# Mutating a minibinder against a tautomerase cis-CaaD-like protein

The target is a tautomerase cis-CaaD-like domain-containing protein from Sordariomycetes.

Target sequence: MSQSTVCITLYIFRGTPDFYFARHVLAYFTSPEDPSFHETVHAQHEDEGDPWKVDRIHRGVDWALSATYLSHVNVGAVQVWKGREMDPVNVVAGTPVEGREKISDWNCQTFILEGLQALVSEGYQTQEWYDAVEGELMDKLLDGCVG

Starting binder sequence: MNAVVAAIKYLKTKDKKYIKLLSKEFGVPEKIFEELFKIVLESGKFKKLSERDQTRIAKILLQYILHYKKFPEKYEEIIERAKEDLFKLL

Structure prediction before any mutation:
């Protein structure tokens, strides 16, 4: 039984105004064993206070070409059985969003972190991995925020 | 002196010369720096944090100073949001 690698990259975009807590984050999934496999997952809402929704894109996107692109974090990969590459994507996309607009410090960044924590809970990665990823994301979110 | 370094030095020493430097550099009143930085000082935990966490806190505080500078009428909202963000690191 062969395995496939699902690589995860977190892309970070400038906010308007560009405060670290207003920066947007999405997860981008690829697989070296399947060049046609491209998945994007993030949480979005229309305006402050509006309900959050999970947004998924099932095609390749060069997120570094976005006008608001700031940086990205290569957070490593998970191993799956070949043909199961969507499983870790579904875990992250399954992160609950209903009612979260009522939580003042919950946003697209917390969605991603909860999704990555769920990968640990489902056995795809270790808590040590999650702690390192969370730390690197925070550092990247704070990069360039003061001058 | 780098603003992040000045903020860290103030948080470690409470020497107001660093607030004076920051106030001049940012064009923001000293009392705004004092009120925002007090959130961290009142915890009593700053000196025991890693250099990484100290740097994060300094950046967050200075980001909120910049937020105040752009939207001074939102001062109370800025203080409350800063408390929420900093609580997670303290």

All structures and changes in binding described here are computer predictions, not laboratory measurements.

Candidate 1. The binder is modified by mutating leucine 66 to lysine, and its predicted affinity for the target falls. Leu66, in the binder's fourth helix, only grazes the target's Phe19, Cys145 and Val146. The lysine variant cannot be placed reliably on the target, so its contacts are unknown, but a charge is probably unwelcome beside these nonpolar residues. The starting sequence remains the working design.

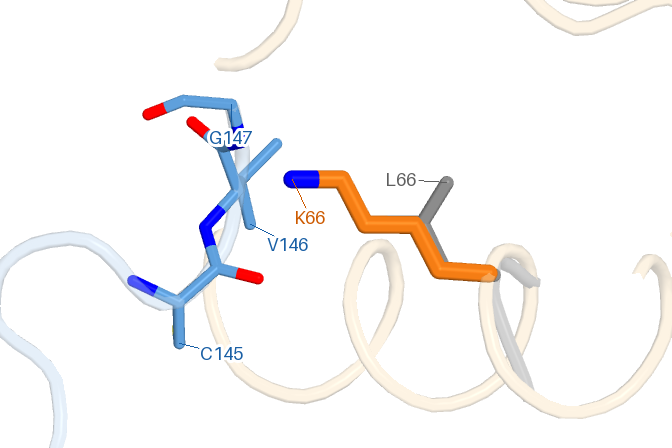
Leucine 66 (gray) to lysine (orange), with the variant overlaid on the earlier pose and the target's Cys145, Val146 and Gly147 in blue. These views use one predicted model apiece and draw its polar contacts as dashes; the text follows the consensus of the predictions, so the two can differ.

Candidate 2. The verdict on glutamate 84 to lysine is greatly improved binding in the prediction. Glu84, in the binder's fifth helix, makes only marginal contact with the target loop residues Ser104 and Asp105. Lysine forms a hydrogen bond to Ser104 and rests against Asp105, so the likely benefit is that repulsion between two acids gives way to attraction. Elsewhere, the binder's Phe26 and Lys70 now meet the target's Val146 and Phe19, respectively, and its Gln63 gains a hydrogen bond to the target backbone at Cys145. This candidate becomes the working design.

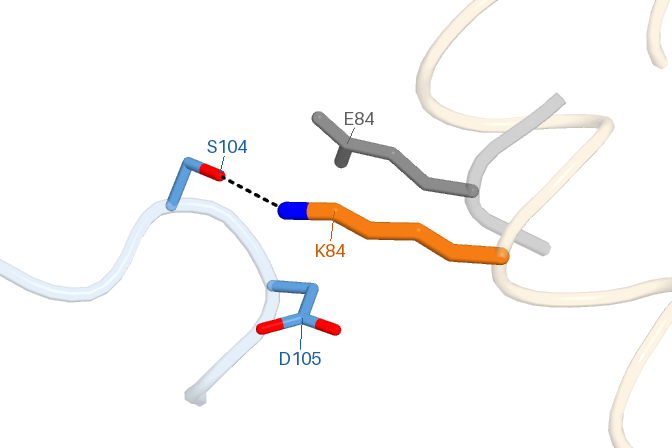
Glutamate 84 to lysine, shown with the target's Ser104 and Asp105.

Candidate 3. For glutamine 63 to asparagine, the computed result is tighter binding to the target. From the fourth helix, either amide lies against the target's Phe19, Tyr20 and Cys145 and forms hydrogen bonds to the backbone of the last two. The unchanged contacts do not explain the gain, although asparagine, shorter by one methylene group, may give up less freedom in making them. Asn63 joins Lys84 in the working design.

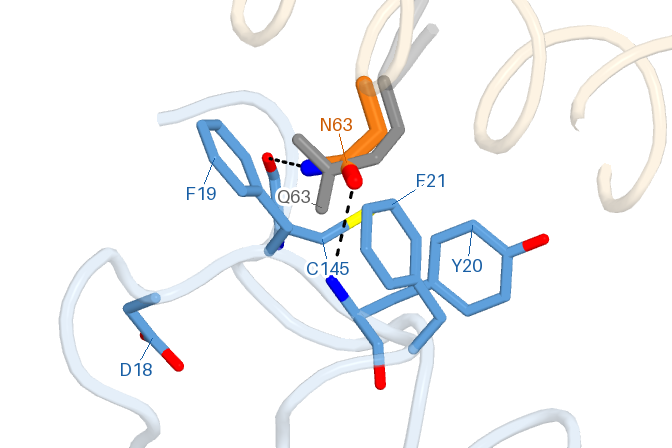
Glutamine 63 to asparagine, shown with the target's Asp18, Phe19, Tyr20, Phe21 and Cys145.

Candidate 4. According to the prediction, the aspartate 85 to proline variant binds the target better than the working design. Asp85, in the binder's fifth helix, forms a hydrogen bond to the target's Tyr20, which proline scarcely reaches. Next door, Lys84 exchanges its hydrogen bond to the target's Ser104 for a salt bridge with Asp105. The binder also loses the hydrogen bond from Arg52 to the target's Gly135 backbone and the contact of Arg81 with the target's Phe21. Proline usually disturbs a helix, but this near the end of the chain it may permit a small adjustment that favors the new salt bridge. The mutation is carried forward.

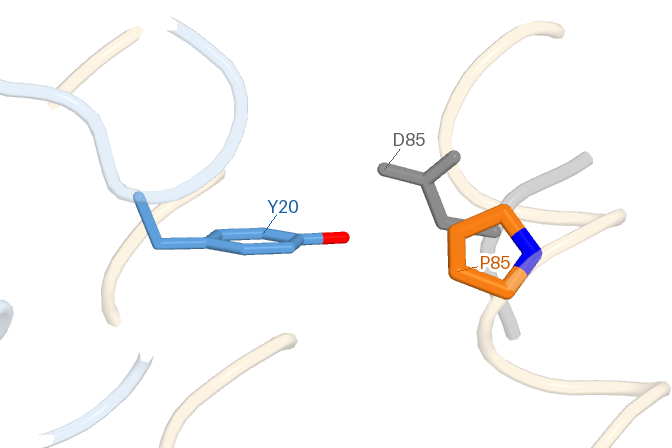
Aspartate 85 to proline, shown with the target's Tyr20.

Candidate 5. The binder is modified by mutating arginine 52 to leucine, and its modelled affinity falls steeply. Arg52, in the binder's fourth helix, forms a salt bridge with Asp139 on a target helix. Leucine is uncharged and cannot do the same, which probably accounts for the loss, though the variant yields no dependable bound structure to examine. The working design keeps its arginine.

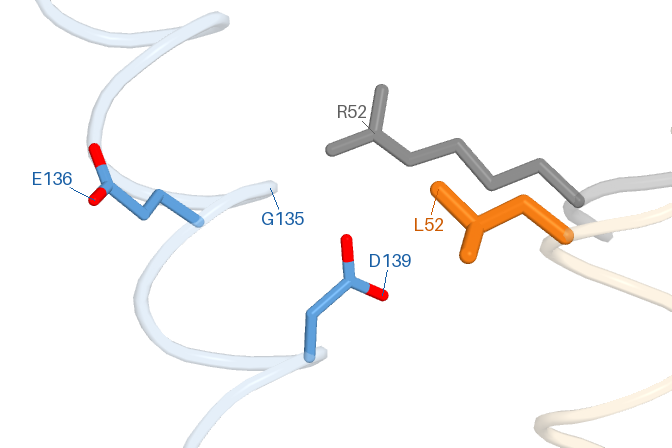
Arginine 52 to leucine, overlaid on the earlier pose beside the target's Gly135, Glu136 and Asp139.

Candidate 6. The predicted verdict on phenylalanine 71 to methionine is reduced binding. Phe71 sits in a binder loop and leans on Pro17 and Phe19 in a loop of the target. Methionine makes no lasting contact, and the binder's Leu89 also parts from the target's Met138. A flat, rigid ring seems to fit against proline and phenylalanine better than a flexible chain does, even a hydrophobic one. The mutation is set aside.

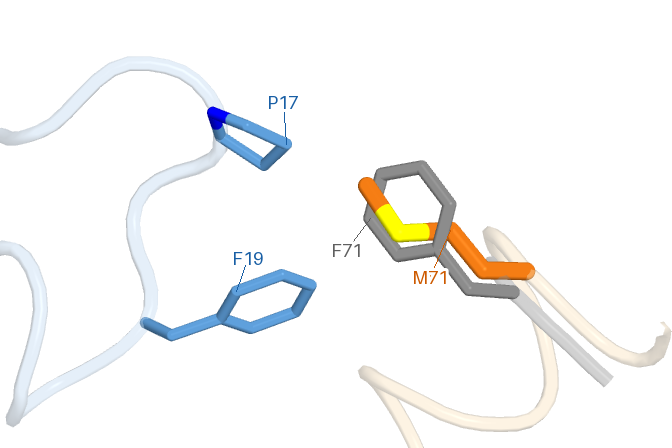
Phenylalanine 71 to methionine, shown with the target's Pro17 and Phe19.

Candidate 7. For histidine 67 to methionine, the computation gives essentially unaltered binding. His67, in the binder's fourth helix, lies against the target's Phe19 and Phe21, and methionine reaches both rings as well. This suggests that the position serves to cover nonpolar surface, without needing the polar nitrogens of histidine. The working design retains His67.

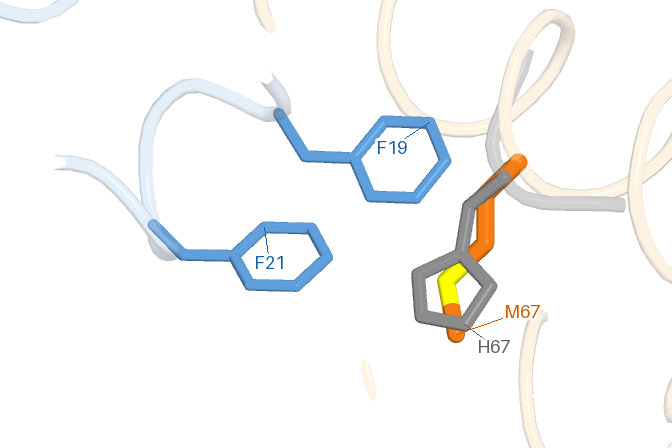
Histidine 67 to methionine, shown with the target's Phe19 and Phe21.

Candidate 8. According to the prediction, the arginine 56 to phenylalanine variant binds far worse than the working design. Arg56, in the binder's fourth helix, engages a target helix in three ways: a hydrogen bond to the Gly135 backbone, a salt bridge with Asp139, and packing against Met138 and Leu142. How the variant would sit on the target is uncertain. Its ring offers nonpolar surface but can supply neither polar interaction, a likely reason for the drop. Arg56 stays.

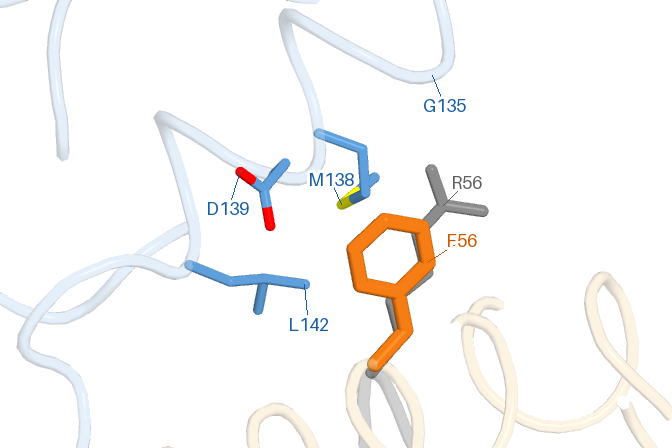
Arginine 56 to phenylalanine, overlaid on the earlier pose beside the target's Gly135, Met138, Asp139 and Leu142.

Candidate 9. The binder is modified by mutating valine 5 to glutamate, and its predicted affinity holds about steady. The position lies in the first helix, where neither side chain keeps up any contact with the target. Even a switch from nonpolar to charged therefore appears to matter little to the interface. The working design is left as it is.

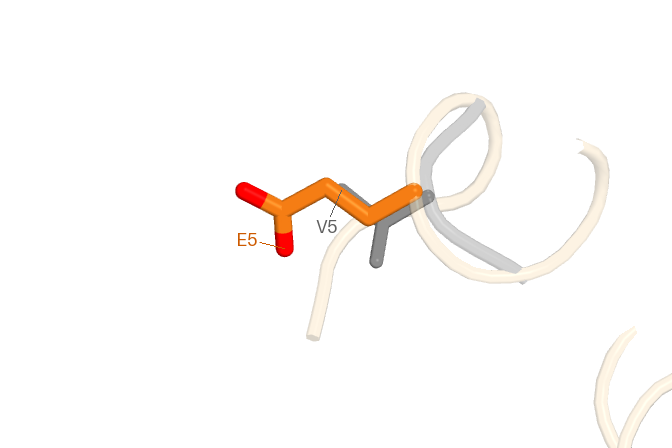
Valine 5 to glutamate, with no target residue near enough to be drawn.

Candidate 10. The computed verdict on histidine 67 to tyrosine is essentially unchanged binding. Tyrosine covers the target's Phe19 and Phe21, as histidine and methionine do. The site apparently has room for a larger ring but draws no clear benefit from it, and the mutation is not adopted.

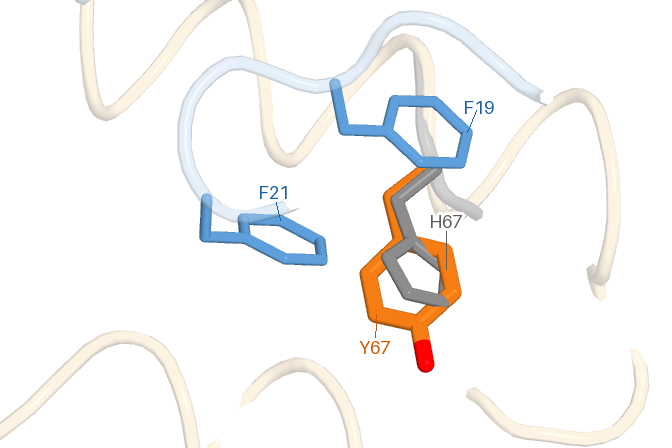
Histidine 67 to tyrosine, shown with the target's Phe19 and Phe21.

Candidate 11. For phenylalanine 26 to serine, the computed result is much weaker binding. Phe26 reaches from the binder's second helix to the target's Val146. The small, polar serine finds no consistent partner on the target, and the binder's Lys59 loses touch with Val146 too. Uncovering this valine is a plausible cause, and removing a large ring may also loosen the binder's own packing. The working design keeps Phe26.

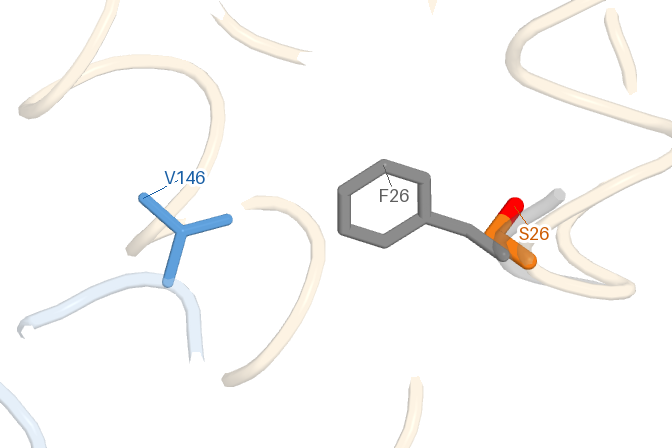
Phenylalanine 26 to serine, shown with the target's Val146.

Candidate 12. The arginine 56 to valine variant is predicted to bind far worse than the working design. No trustworthy arrangement of the complex emerges. A valine side chain cannot reproduce arginine's bonds to the target's Gly135 and Asp139, and its short, branched shape is also a poor fit for a helix. Taken with the phenylalanine result, this suggests that hydrophobicity alone is insufficient here, whatever the size. The candidate is dropped.

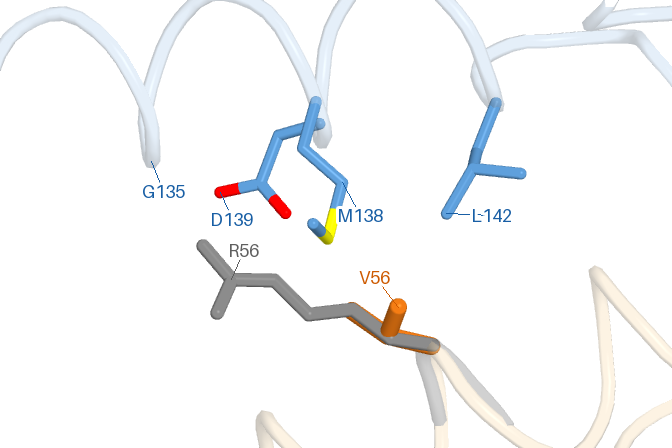
Arginine 56 to valine, overlaid on the earlier pose beside the target's Gly135, Met138, Asp139 and Leu142.

Candidate 13. The binder is modified by mutating histidine 67 to asparagine, and its expected affinity falls sharply. Asparagine still touches the target's Phe19 and adds a hydrogen bond to the backbone of Asp18, but it leaves Phe21. Contacts shift across the interface: the binder's Asn63 trades its bond to the target backbone at Cys145 for one at Asp18, and its Arg52 regains the bond to Gly135. At the target's Val146, the binder's Val4 replaces Phe26 and Lys59. Since histidine, methionine and tyrosine all span Phe19 and Phe21, covering both rings may hold the binder in position in a way that extra hydrogen bonds do not. His67 stays.

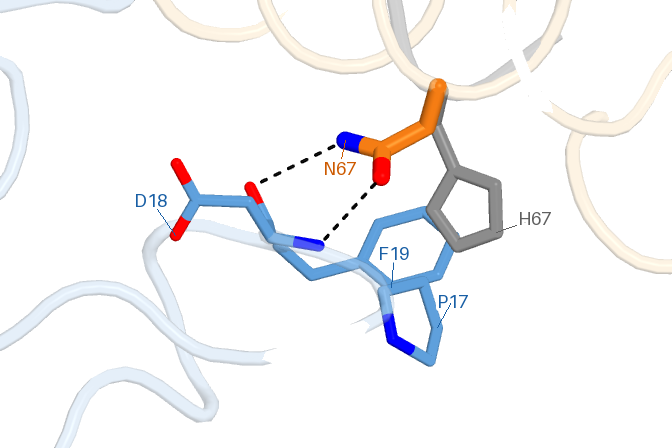
Histidine 67 to asparagine, with the earlier binder overlaid on the new pose beside the target's Pro17, Asp18 and Phe19.

Candidate 14. The verdict on asparagine 63 to histidine is a predicted reduction in binding. Histidine preserves the packing against the target's Phe19, Tyr20 and Cys145 and the hydrogen bond to the Tyr20 backbone, but its other backbone partner becomes Leu142 in place of Cys145. The binder's Lys59 gains a salt bridge with the target's Asp143, and its Leu66 settles against Phe19 and Cys145. Meanwhile, its Phe26 and Leu89 separate from the target's Val146 and Met138. The bulkier ring seems to force a rearrangement that costs more than it returns, and the working design keeps Asn63.

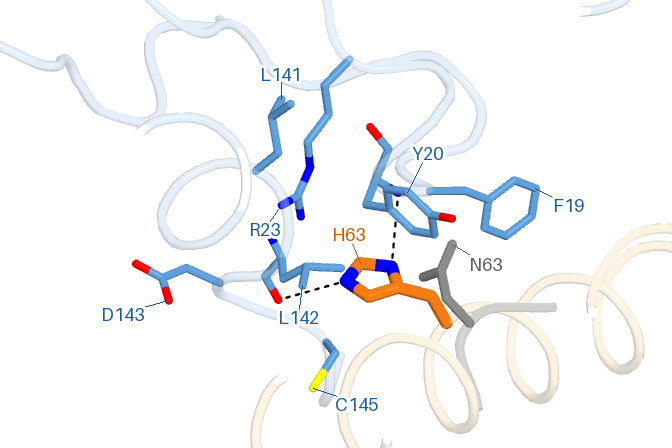
Asparagine 63 to histidine, shown with target residues including Phe19, Tyr20, Leu142, Asp143 and Cys145.

Candidate 15. For lysine 88 to asparagine, computed binding is about the same as before. Lys88, in the binder's fifth helix, forms a salt bridge with the target's Glu134, whereas asparagine has no stable contact. The bridge evidently adds little, perhaps because a lysine so near the chain's end is mobile and well solvated. The mutation is not carried forward.

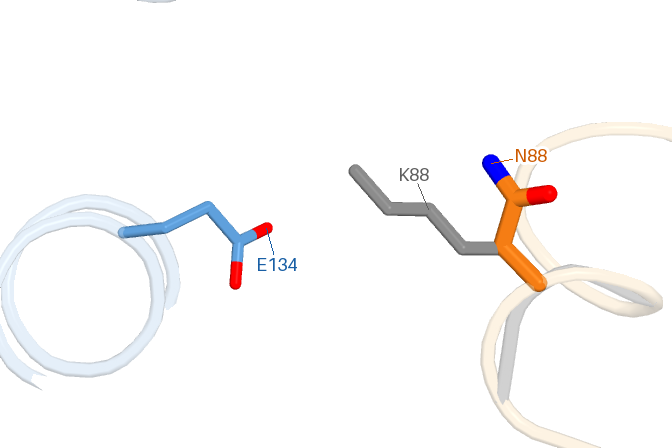
Lysine 88 to asparagine, shown with the target's Glu134.

Candidate 16. According to the prediction, the arginine 56 to lysine variant binds worse than the working design. Lysine maintains the hydrogen bond to the target's Gly135, the salt bridge with Asp139 and the contact with Leu142, but it misses Met138. The binder's Leu89 also loses Met138, and its Lys59 loses the target's Val146. The penalty is smaller than with phenylalanine or valine, which suggests that the polar interactions do part of the job and that arginine's longer reach and broad tip do the rest. Arg56 is retained.

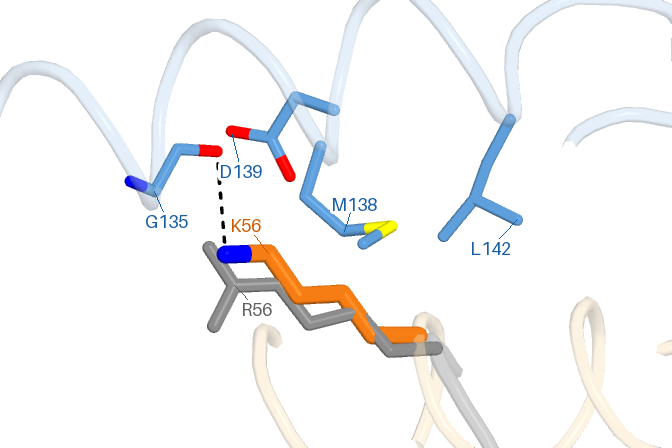
Arginine 56 to lysine, shown with the target's Gly135, Met138, Asp139 and Leu142.

Candidate 17. The binder is modified by mutating arginine 81 to asparagine, and its modelled affinity hardly moves. Arg81, in the binder's fifth helix, only brushes the target's Ser104, and asparagine makes no persistent contact. There seems to be little interaction here to lose, and the working design is unchanged.

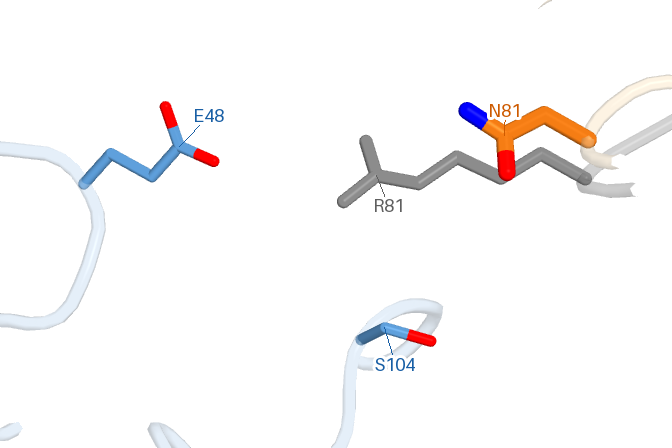
Arginine 81 to asparagine, shown with the target's Glu48 and Ser104.

Candidate 18. The predicted verdict on lysine 84 to arginine is roughly unchanged binding. Both side chains form a salt bridge with the target's Asp105, and arginine's additional packing against that residue brings no clear gain. Given how much worse glutamate fares here, positive charge appears to matter more than the shape that carries it. Lys84 remains.

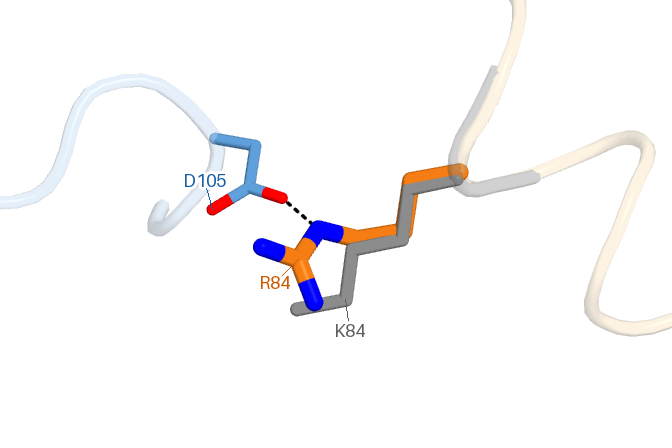
Lysine 84 to arginine, shown with the target's Asp105.

The best design overall is candidate 4, which combines glutamate 84 to lysine, glutamine 63 to asparagine and aspartate 85 to proline. It is predicted to bind far better than the starting binder, and its interface is modelled with confidence.

Final binder sequence: MNAVVAAIKYLKTKDKKYIKLLSKEFGVPEKIFEELFKIVLESGKFKKLSERDQTRIAKILLNYILHYKKFPEKYEEIIERAKKPLFKLL

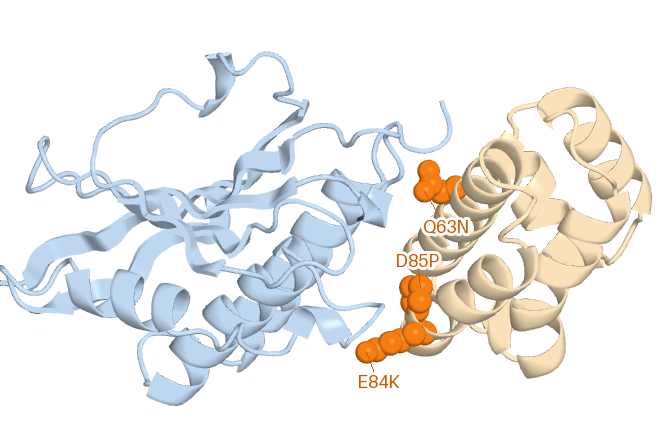
The final complex, with the target in pale blue, the binder in pale orange and the side chains that differ from the start as orange spheres.

The predictions favor a binder whose fourth helix spans two parts of the target: the helix bearing Asp139 and the aromatic stretch from Phe19 to Phe21. Facing Asp139, they favor arginine at binder positions 52 and 56. Hydrophobic replacements are very costly at both, and even lysine falls short at 56. At position 63, a compact amide that bonds to the target backbone at Tyr20 and Cys145 does best. Position 67 needs enough reach to cover both Phe19 and Phe21, as histidine, methionine and tyrosine do.

Around this center, the predictions favor phenylalanine at binder position 26, against the target's Val146, and at 71, against Pro17 and Phe19. They also favor a positive charge at 84, opposite the target's Asp105, with proline preferred to aspartate at 85. The binder's Lys59, Ile60, Leu62, Tyr64, Lys70 and Leu89 add packing, but their alternatives are untested, while positions 5, 81 and 88 each tolerate the one substitution tried. The other choices to avoid, for the sake of predicted affinity, are serine at 26, histidine at 63, lysine at 66, asparagine at 67, methionine at 71 and glutamate at 84.